The target is a DOMON-like domain-containing protein from Bdellovibrio.

Target sequence: MNLLQPFVRTPLTEQFKISSDLQRVSSEKIEITFQFSGPLHKIQWPDPLIIESRQDELWKTTCLEAFLGAGSEPKDSYIEINCSPNGNWNAYSFSSYREGMTPSAHITVRLKEKSIQDQNAVFKIELHSTQAIATACIGLTAVTEFTDGEKAYWALRHPKSTADFHDKNGWKT

Starting binder sequence: LRKGLEPDEFDFVPVTFVVGGVTINATLIVNLEGRASADLKWPPEIKRSKALEIEVRRELRSLADKAIRELRALQ

In silico complex, binder last:
Amino acid sequence: MNLLQPFVRTPLTEQFKISSDLQRVSSEKIEITFQFSGPLHKIQWPDPLIIESRQDELWKTTCLEAFLGAGSEPKDSYIEINCSPNGNWNAYSFSSYREGMTPSAHITVRLKEKSIQDQNAVFKIELHSTQAIATACIGLTAVTEFTDGEKAYWALRHPKSTADFHDKNGWKT
Amino acid sequence: LRKGLEPDEFDFVPVTFVVGGVTINATLIVNLEGRASADLKWPPEIKRSKALEIEVRRELRSLADKAIRELRALQ
């Protein structure tokens, strides 16, 4: 489990710890776990839906994310996945740093397990692909929207003076 | 579509339907355990409203339930 750092430390973000880990199950299947500790009632959890679906702009509310690639250079292609705590999801391919964003035709994302209690939450996300997924370089991130409307941006590292999850200098190799 | 699926293995079911004069294309992602989600890409020319999104999701849920029943019957 890797501890995620908030981009800005505030009295609110100091009440929480968010950790994440990625485990390869096979060349086509990956499991990502997020674990939260703190006063979870202060997080705005997206409402449950009668069916989950691919949806754009999930990062505008509380959102769990991962970035996957074979290389760590700005020119290298990569995948971004998003999973809402309500099970809505997306996967995008990028041809290079923030360029060529298109929906991935090969990856689906599923919220396999969800547990939210007073002081602890666990989310297990399963990625399925029709092609092999490269995981030599990995970003693990989250967006938290709090009930007061504030947002926090959590990542393994924050290499810039702005929150930028796409910056591969913030990823793990 | 397939016989011999493991319980947690997904089958992909393309669907097309109309809600409020809007044609929706989606792929249902279902398994024998009764889990369902959808790969839905909104047509860019469509103005989205909360009411439209609710009705689209209701139709997707109904179609997913049918697909799960049919998948189970094939085994």

All structures and binding effects described here are computed predictions, and none has been measured.

## Mutant 1

Does N to D at position 25 make this binder stickier to the target?

Result: No, it is predicted to be about equally sticky. Neither side chain on this second-strand site makes lasting contact with the target, so the starting design remains the parent sequence.

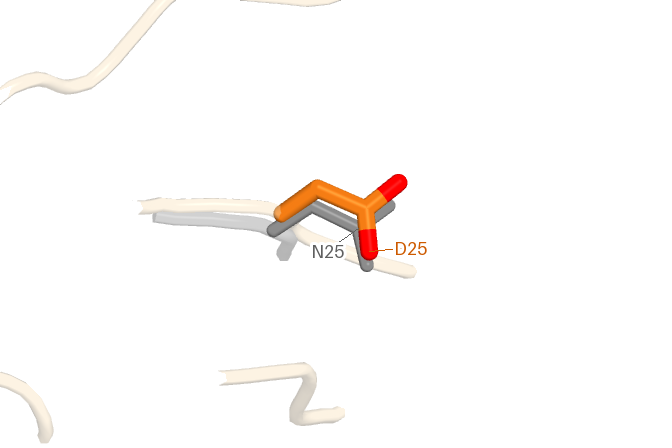
N to D at position 25, with no target residue near enough to draw; close-ups show old side chains in gray, new ones in orange and target residues in blue. Dashes in these pictures mark polar contacts in a single prediction; the text counts only contacts that most of the models share.

## Mutant 2

Suppose F to H at position 12 were introduced. What would happen to binding?

Result: Probably little change at all. F12, on the binder's first strand, only grazes target T108, and the more polar histidine gives up that marginal contact. F12 stays.

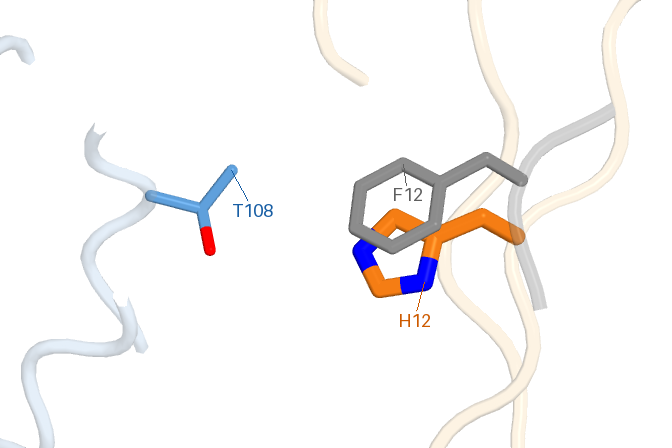
F to H at position 12, with target T108.

## Mutant 3

Does F to L at position 10 hurt binding?

Result: No, it is predicted to help. In this binder loop, phenylalanine rests against target R110, whereas leucine lies against target H128. The smaller, still hydrophobic side chain may fit these neighboring strands better. L10 joins the parent sequence.

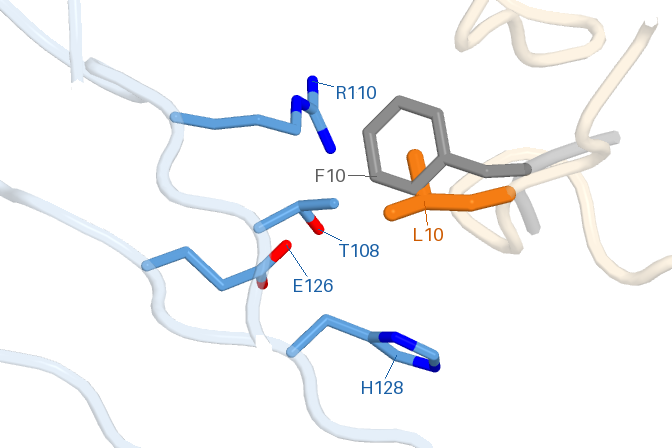
F to L at position 10, with target T108, R110, E126 and H128.

## Mutant 4

If R to K at position 61 were adopted, would it be worth keeping?

Result: Not especially; predicted binding barely changes. From the binder's second helix, arginine leans on target I50, and lysine reaches both I50 and I51. Either long side chain can presumably cover this hydrophobic loop patch. R61 stays.

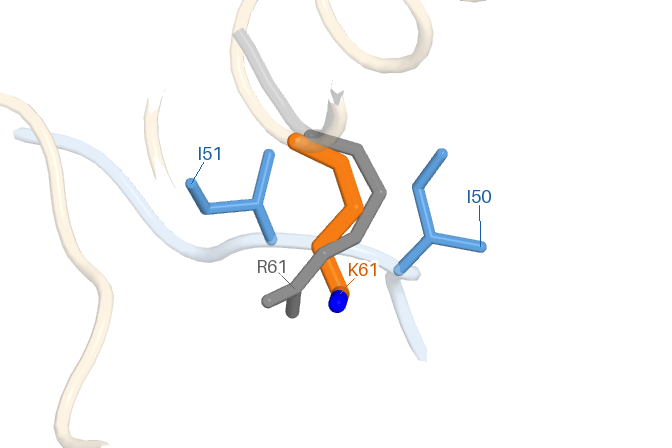
R to K at position 61, with target I50 and I51.

## Mutant 5

After G to N at position 4, does the binder bind more or less avidly?

Result: Apparently neither; modelled binding looks unchanged. This loop position has no stable target contact either way. Binder D8 gains a salt bridge to target K29, without evident benefit, and G4 is retained.

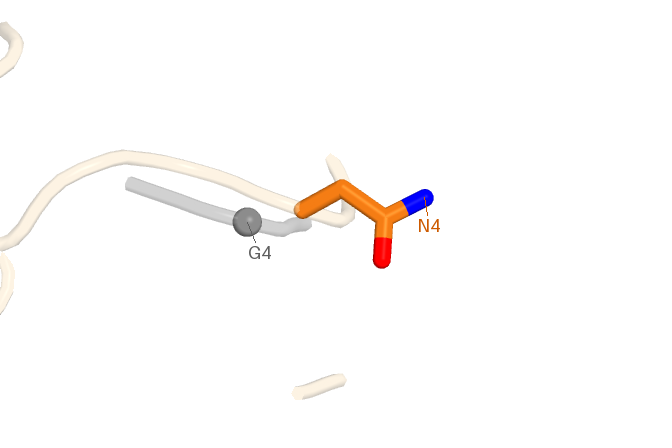
G to N at position 4, with no target residue near enough to draw.

## Mutant 6

Before I order R to Q at position 58, does it hurt binding?

Result: No, it is predicted to be essentially neutral. Arginine on the second helix sits against target I50, which glutamine only brushes. Neither the fuller contact nor the charge seems important. R58 stays.

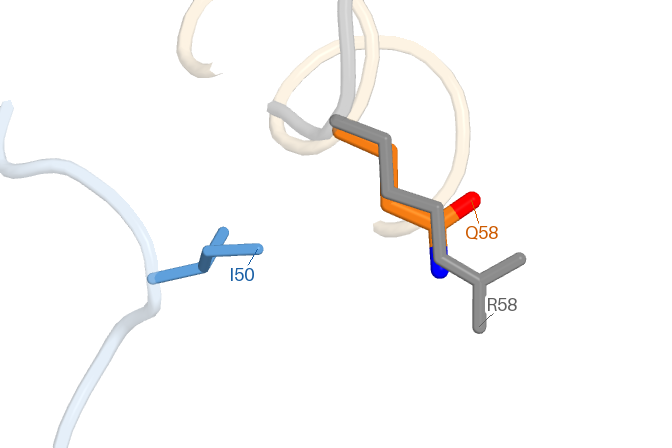
R to Q at position 58, with target I50.

## Mutant 7

Does D to E at position 39 make the binder stickier?

Result: No, it is predicted to be far less sticky. D39, on the third strand, nestles against target R54 and W89 and forms a salt bridge with R54. Glutamate keeps the bridge but loses W89. Binder R57 also loses hydrogen bonds to target Q55 and N88, and binder I29 leaves target T108.

New contacts, from binder L10 and F12 to target T108 and binder D8 to target K29, do not compensate. One extra methylene may shift the whole interface. D39 stays.

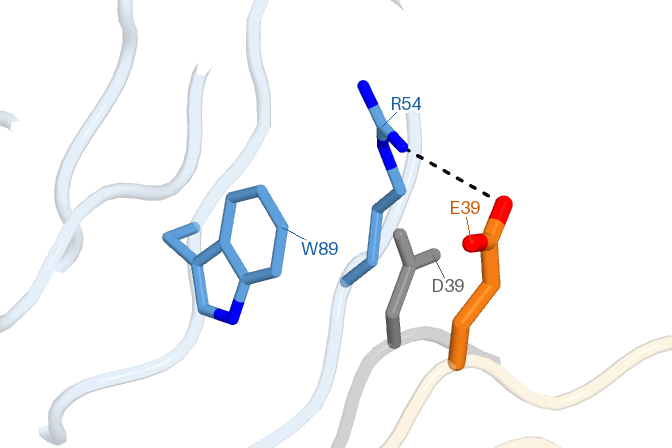
D to E at position 39, with target R54 and W89.

## Mutant 8

Suppose L to F at position 60 were introduced. What would happen to binding?

Result: It would probably weaken greatly. Both residues meet target I51 from the second helix, and binder A38 even gains contact with target S53. The contacts do not explain the drop, though the rigid ring may be too bulky here. L60 stays.

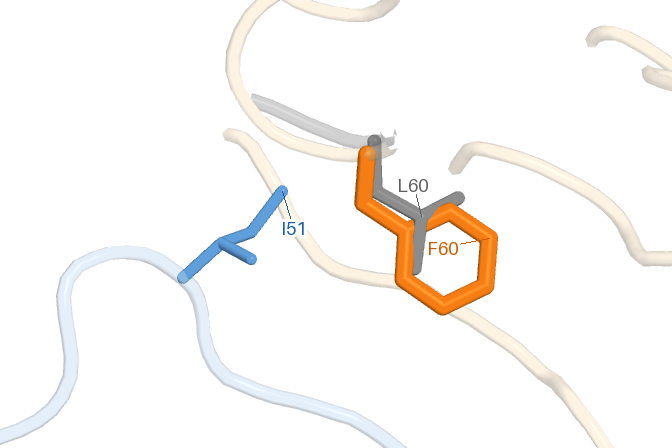
L to F at position 60, with target I51.

## Mutant 9

Does R to K at position 58 hurt binding?

Result: No, predicted binding is essentially unchanged. Like glutamine, lysine only skims target I50, again suggesting that arginine's closer contact adds little. The parent sequence keeps R58.

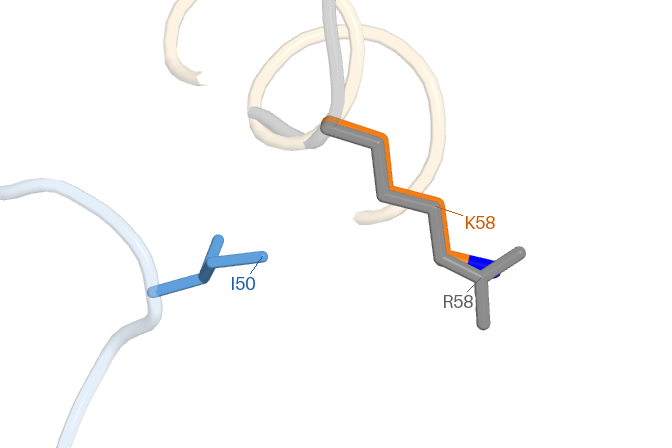
R to K at position 58, with target I50.

## Mutant 10

If L to K at position 10 were adopted, would it be worth keeping?

Result: No, predicted binding declines. Leucine's contact with target H128 gives way to glancing contacts with target T108, E126 and H128. A flexible, charged side chain probably settles less well here, especially near the target's positive R110. L10 stays.

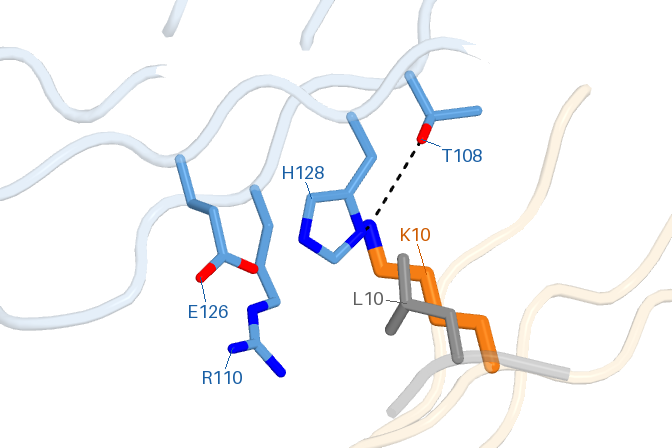
L to K at position 10, with target T108, R110, E126 and H128.

## Mutant 11

After L to M at position 1 and R to S at position 35, does the binder bind more or less avidly?

Result: More avidly, the prediction suggests. Position 1 makes no lasting target contact either way. On the third strand, R35 presses a positive charge against target R110, whereas serine hydrogen-bonds to it. Binder A38 gains a backbone hydrogen bond to target W89, while binder S37 loses bonds to W89 and the target's E52 backbone.

Relief of charge repulsion is a plausible cause, but neither mutation is tested alone. Both enter the parent sequence.

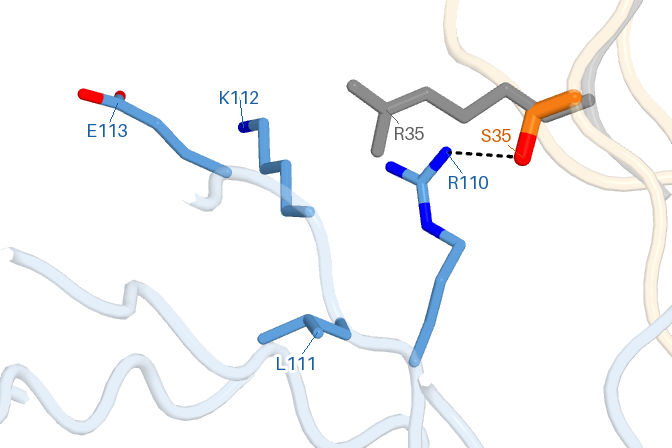
R to S at position 35, with target R110, L111, K112 and E113.

## Mutant 12

Before I order L to F at position 10 with S to R at position 35, do they hurt binding?

Result: Yes, predicted binding suffers. L10 now touches both target R110 and H128, but phenylalanine keeps only R110. Arginine trades serine's hydrogen bond to R110 for one to the target's L111 backbone, and binder S37 regains its two bonds.

The loss fits the earlier results, although the two reversions cannot be separated. L10 and S35 stay.

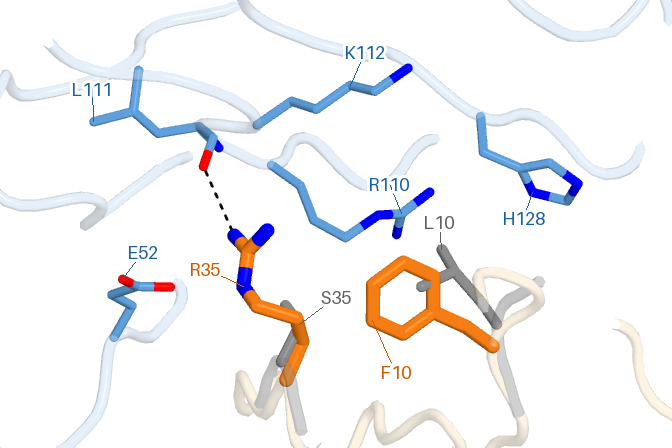
L to F at position 10 and S to R at position 35, with target E52, R110, L111, K112 and H128.

## Mutant 13

Does F to H at position 12 make the current parent sequence stickier?

Result: No, it is again predicted to be about equally sticky. Both rings just graze target T108, and the salt bridge from binder D8 to target K29 reappears without clear benefit. F12 stays.

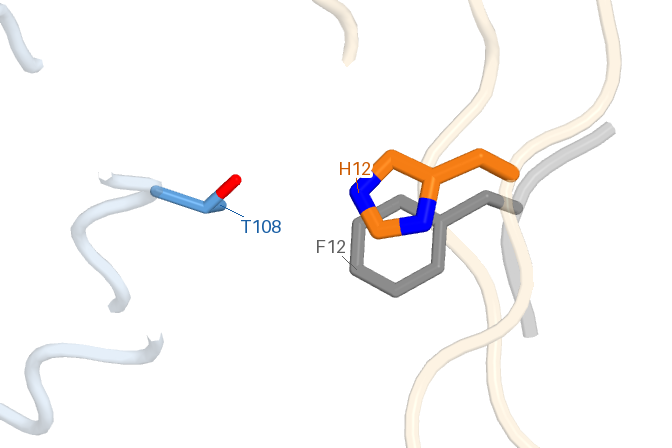
F to H at position 12, with target T108.

## Mutant 14

Suppose R to K at position 61 were introduced into this parent sequence. What would happen to binding?

Result: Probably very little. Both side chains lie across target I50 and I51, so their carbon stems seem to matter more than the kind of charged tip. R61 stays.

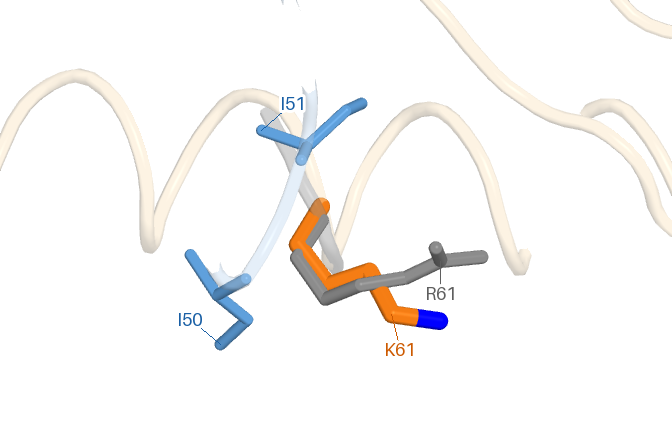
R to K at position 61, with target I50 and I51.

## Mutant 15

Do R to H at position 57 and R to P at position 61 hurt binding?

Result: Yes, they are predicted to hurt it badly. From the second helix, R57 touches target L49 and I51 and hydrogen-bonds to the I51 backbone, S53, Q55 and N88. Histidine keeps only the S53 bond. Proline still meets target I50 and I51, but lacks a backbone NH and may distort the helix.

Either mutation could be responsible, and neither is kept.

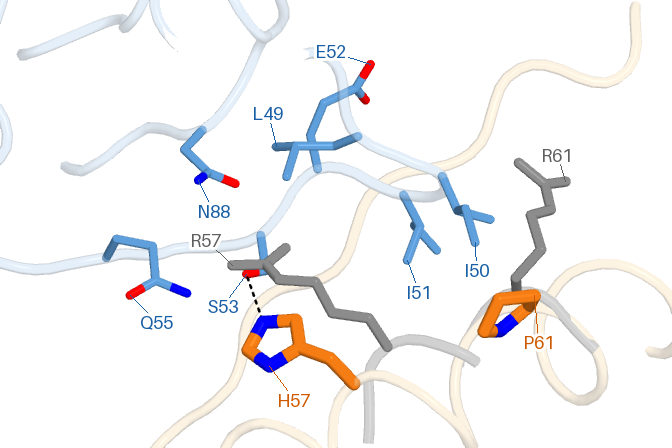
R to H at position 57 and R to P at position 61, with the target's L49 to S53, Q55 and N88.

## Mutant 16

If R to L at position 57 and R to W at position 58 were adopted, would they be worth keeping?

Result: Not especially; predicted binding hardly moves. Leucine drops all of R57's hydrogen bonds and its contact with target L49, lying instead against target I50 and I51. Tryptophan covers I50, which R58 only brushes in this parent sequence. Binder A38 loses its bond to target W89.

Hydrophobic contact may offset the lost bonds, so R57's network appears replaceable, at least in this pairing. Both arginines stay.

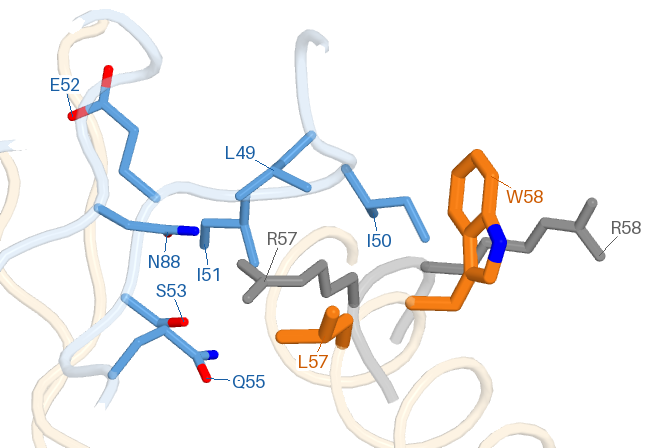
R to L at position 57 and R to W at position 58, with the target's L49 to S53, Q55 and N88.

## Mutant 17

After D to Y at position 39, does the binder bind more or less avidly?

Result: Far less avidly, by the prediction. The mutant cannot be placed reliably on the target, so tyrosine's contacts are unknown. It lacks aspartate's charge for target R54, and like glutamate it may be too large for the site beside target W89. D39 stays.

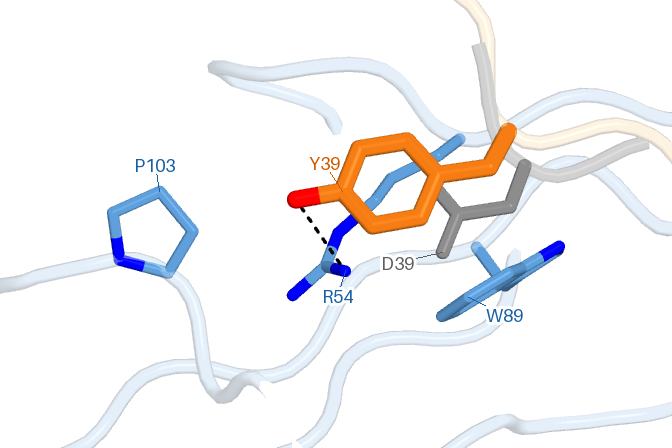
D to Y at position 39, with target R54, W89 and P103.

## Mutant 18

Before I order R to K at position 48, does it hurt binding?

Result: No, it is actually predicted to help. Neither side chain reaches the target consistently from the first helix. Elsewhere, binder I29 gains contact with target W89, while binder A38 loses its bond to it. Binder D8 pairs with target K29 but also nears the like-charged E126.

These indirect shifts do not clearly explain the gain. K48 joins the parent sequence.

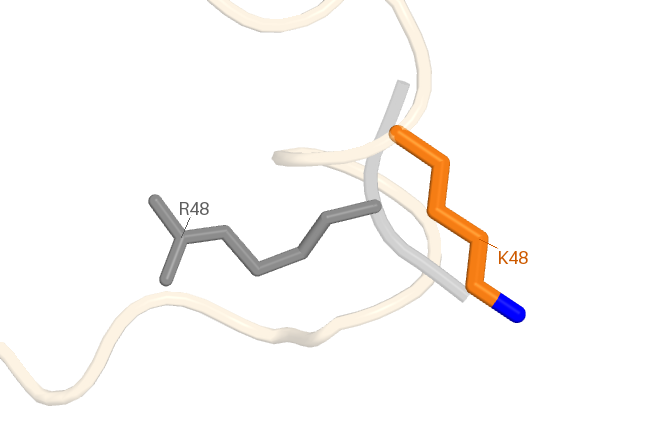
R to K at position 48, with no target residue near enough to draw.

## What the target wants

The best design carries M1, L10, S35 and K48. It is predicted to bind far better than the start, with a confidently modelled interface.

Final binder sequence: MRKGLEPDELDFVPVTFVVGGVTINATLIVNLEGSASADLKWPPEIKKSKALEIEVRRELRSLADKAIRELRALQ

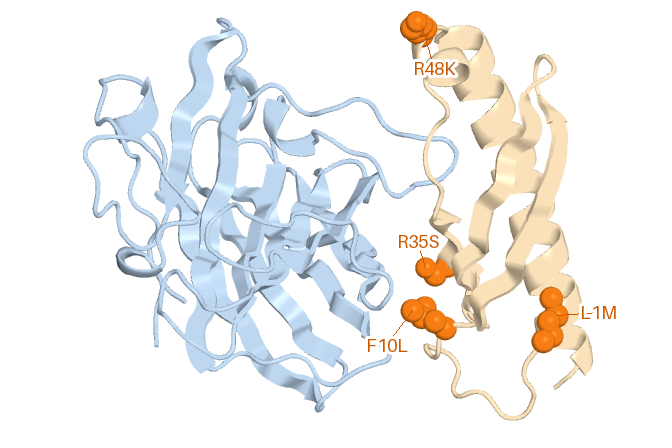
The final complex, with the target pale blue, the binder pale orange and the side chains that differ from the start as orange spheres.

Along the target's L49 to Q55 loop, the predictions favor a short acidic residue at binder position 39, against target R54 and W89, and leucine at 60, against target I51. Binder A38 pairs its backbone with target E52 and R54, while binder W42 and K47, neither varied here, add hydrogen bonds to the loop. Binder R57 supplies a polar network, though leucine with tryptophan at 58 does about as well. Position 61 accepts arginine or lysine over target I50, and 58 is tolerant.

On the target's strands, the predictions favor a medium-sized hydrophobic residue at binder position 10, beside target H128, and probably a small, uncharged hydrogen-bonding residue at 35, facing target R110. Binder I29 covers target W89 and T108. Lysine is favored at 48 for unclear reasons.

The predictions argue against larger residues at binder position 39, phenylalanine at 60, lysine or phenylalanine at 10, and histidine at 57 combined with proline at 61.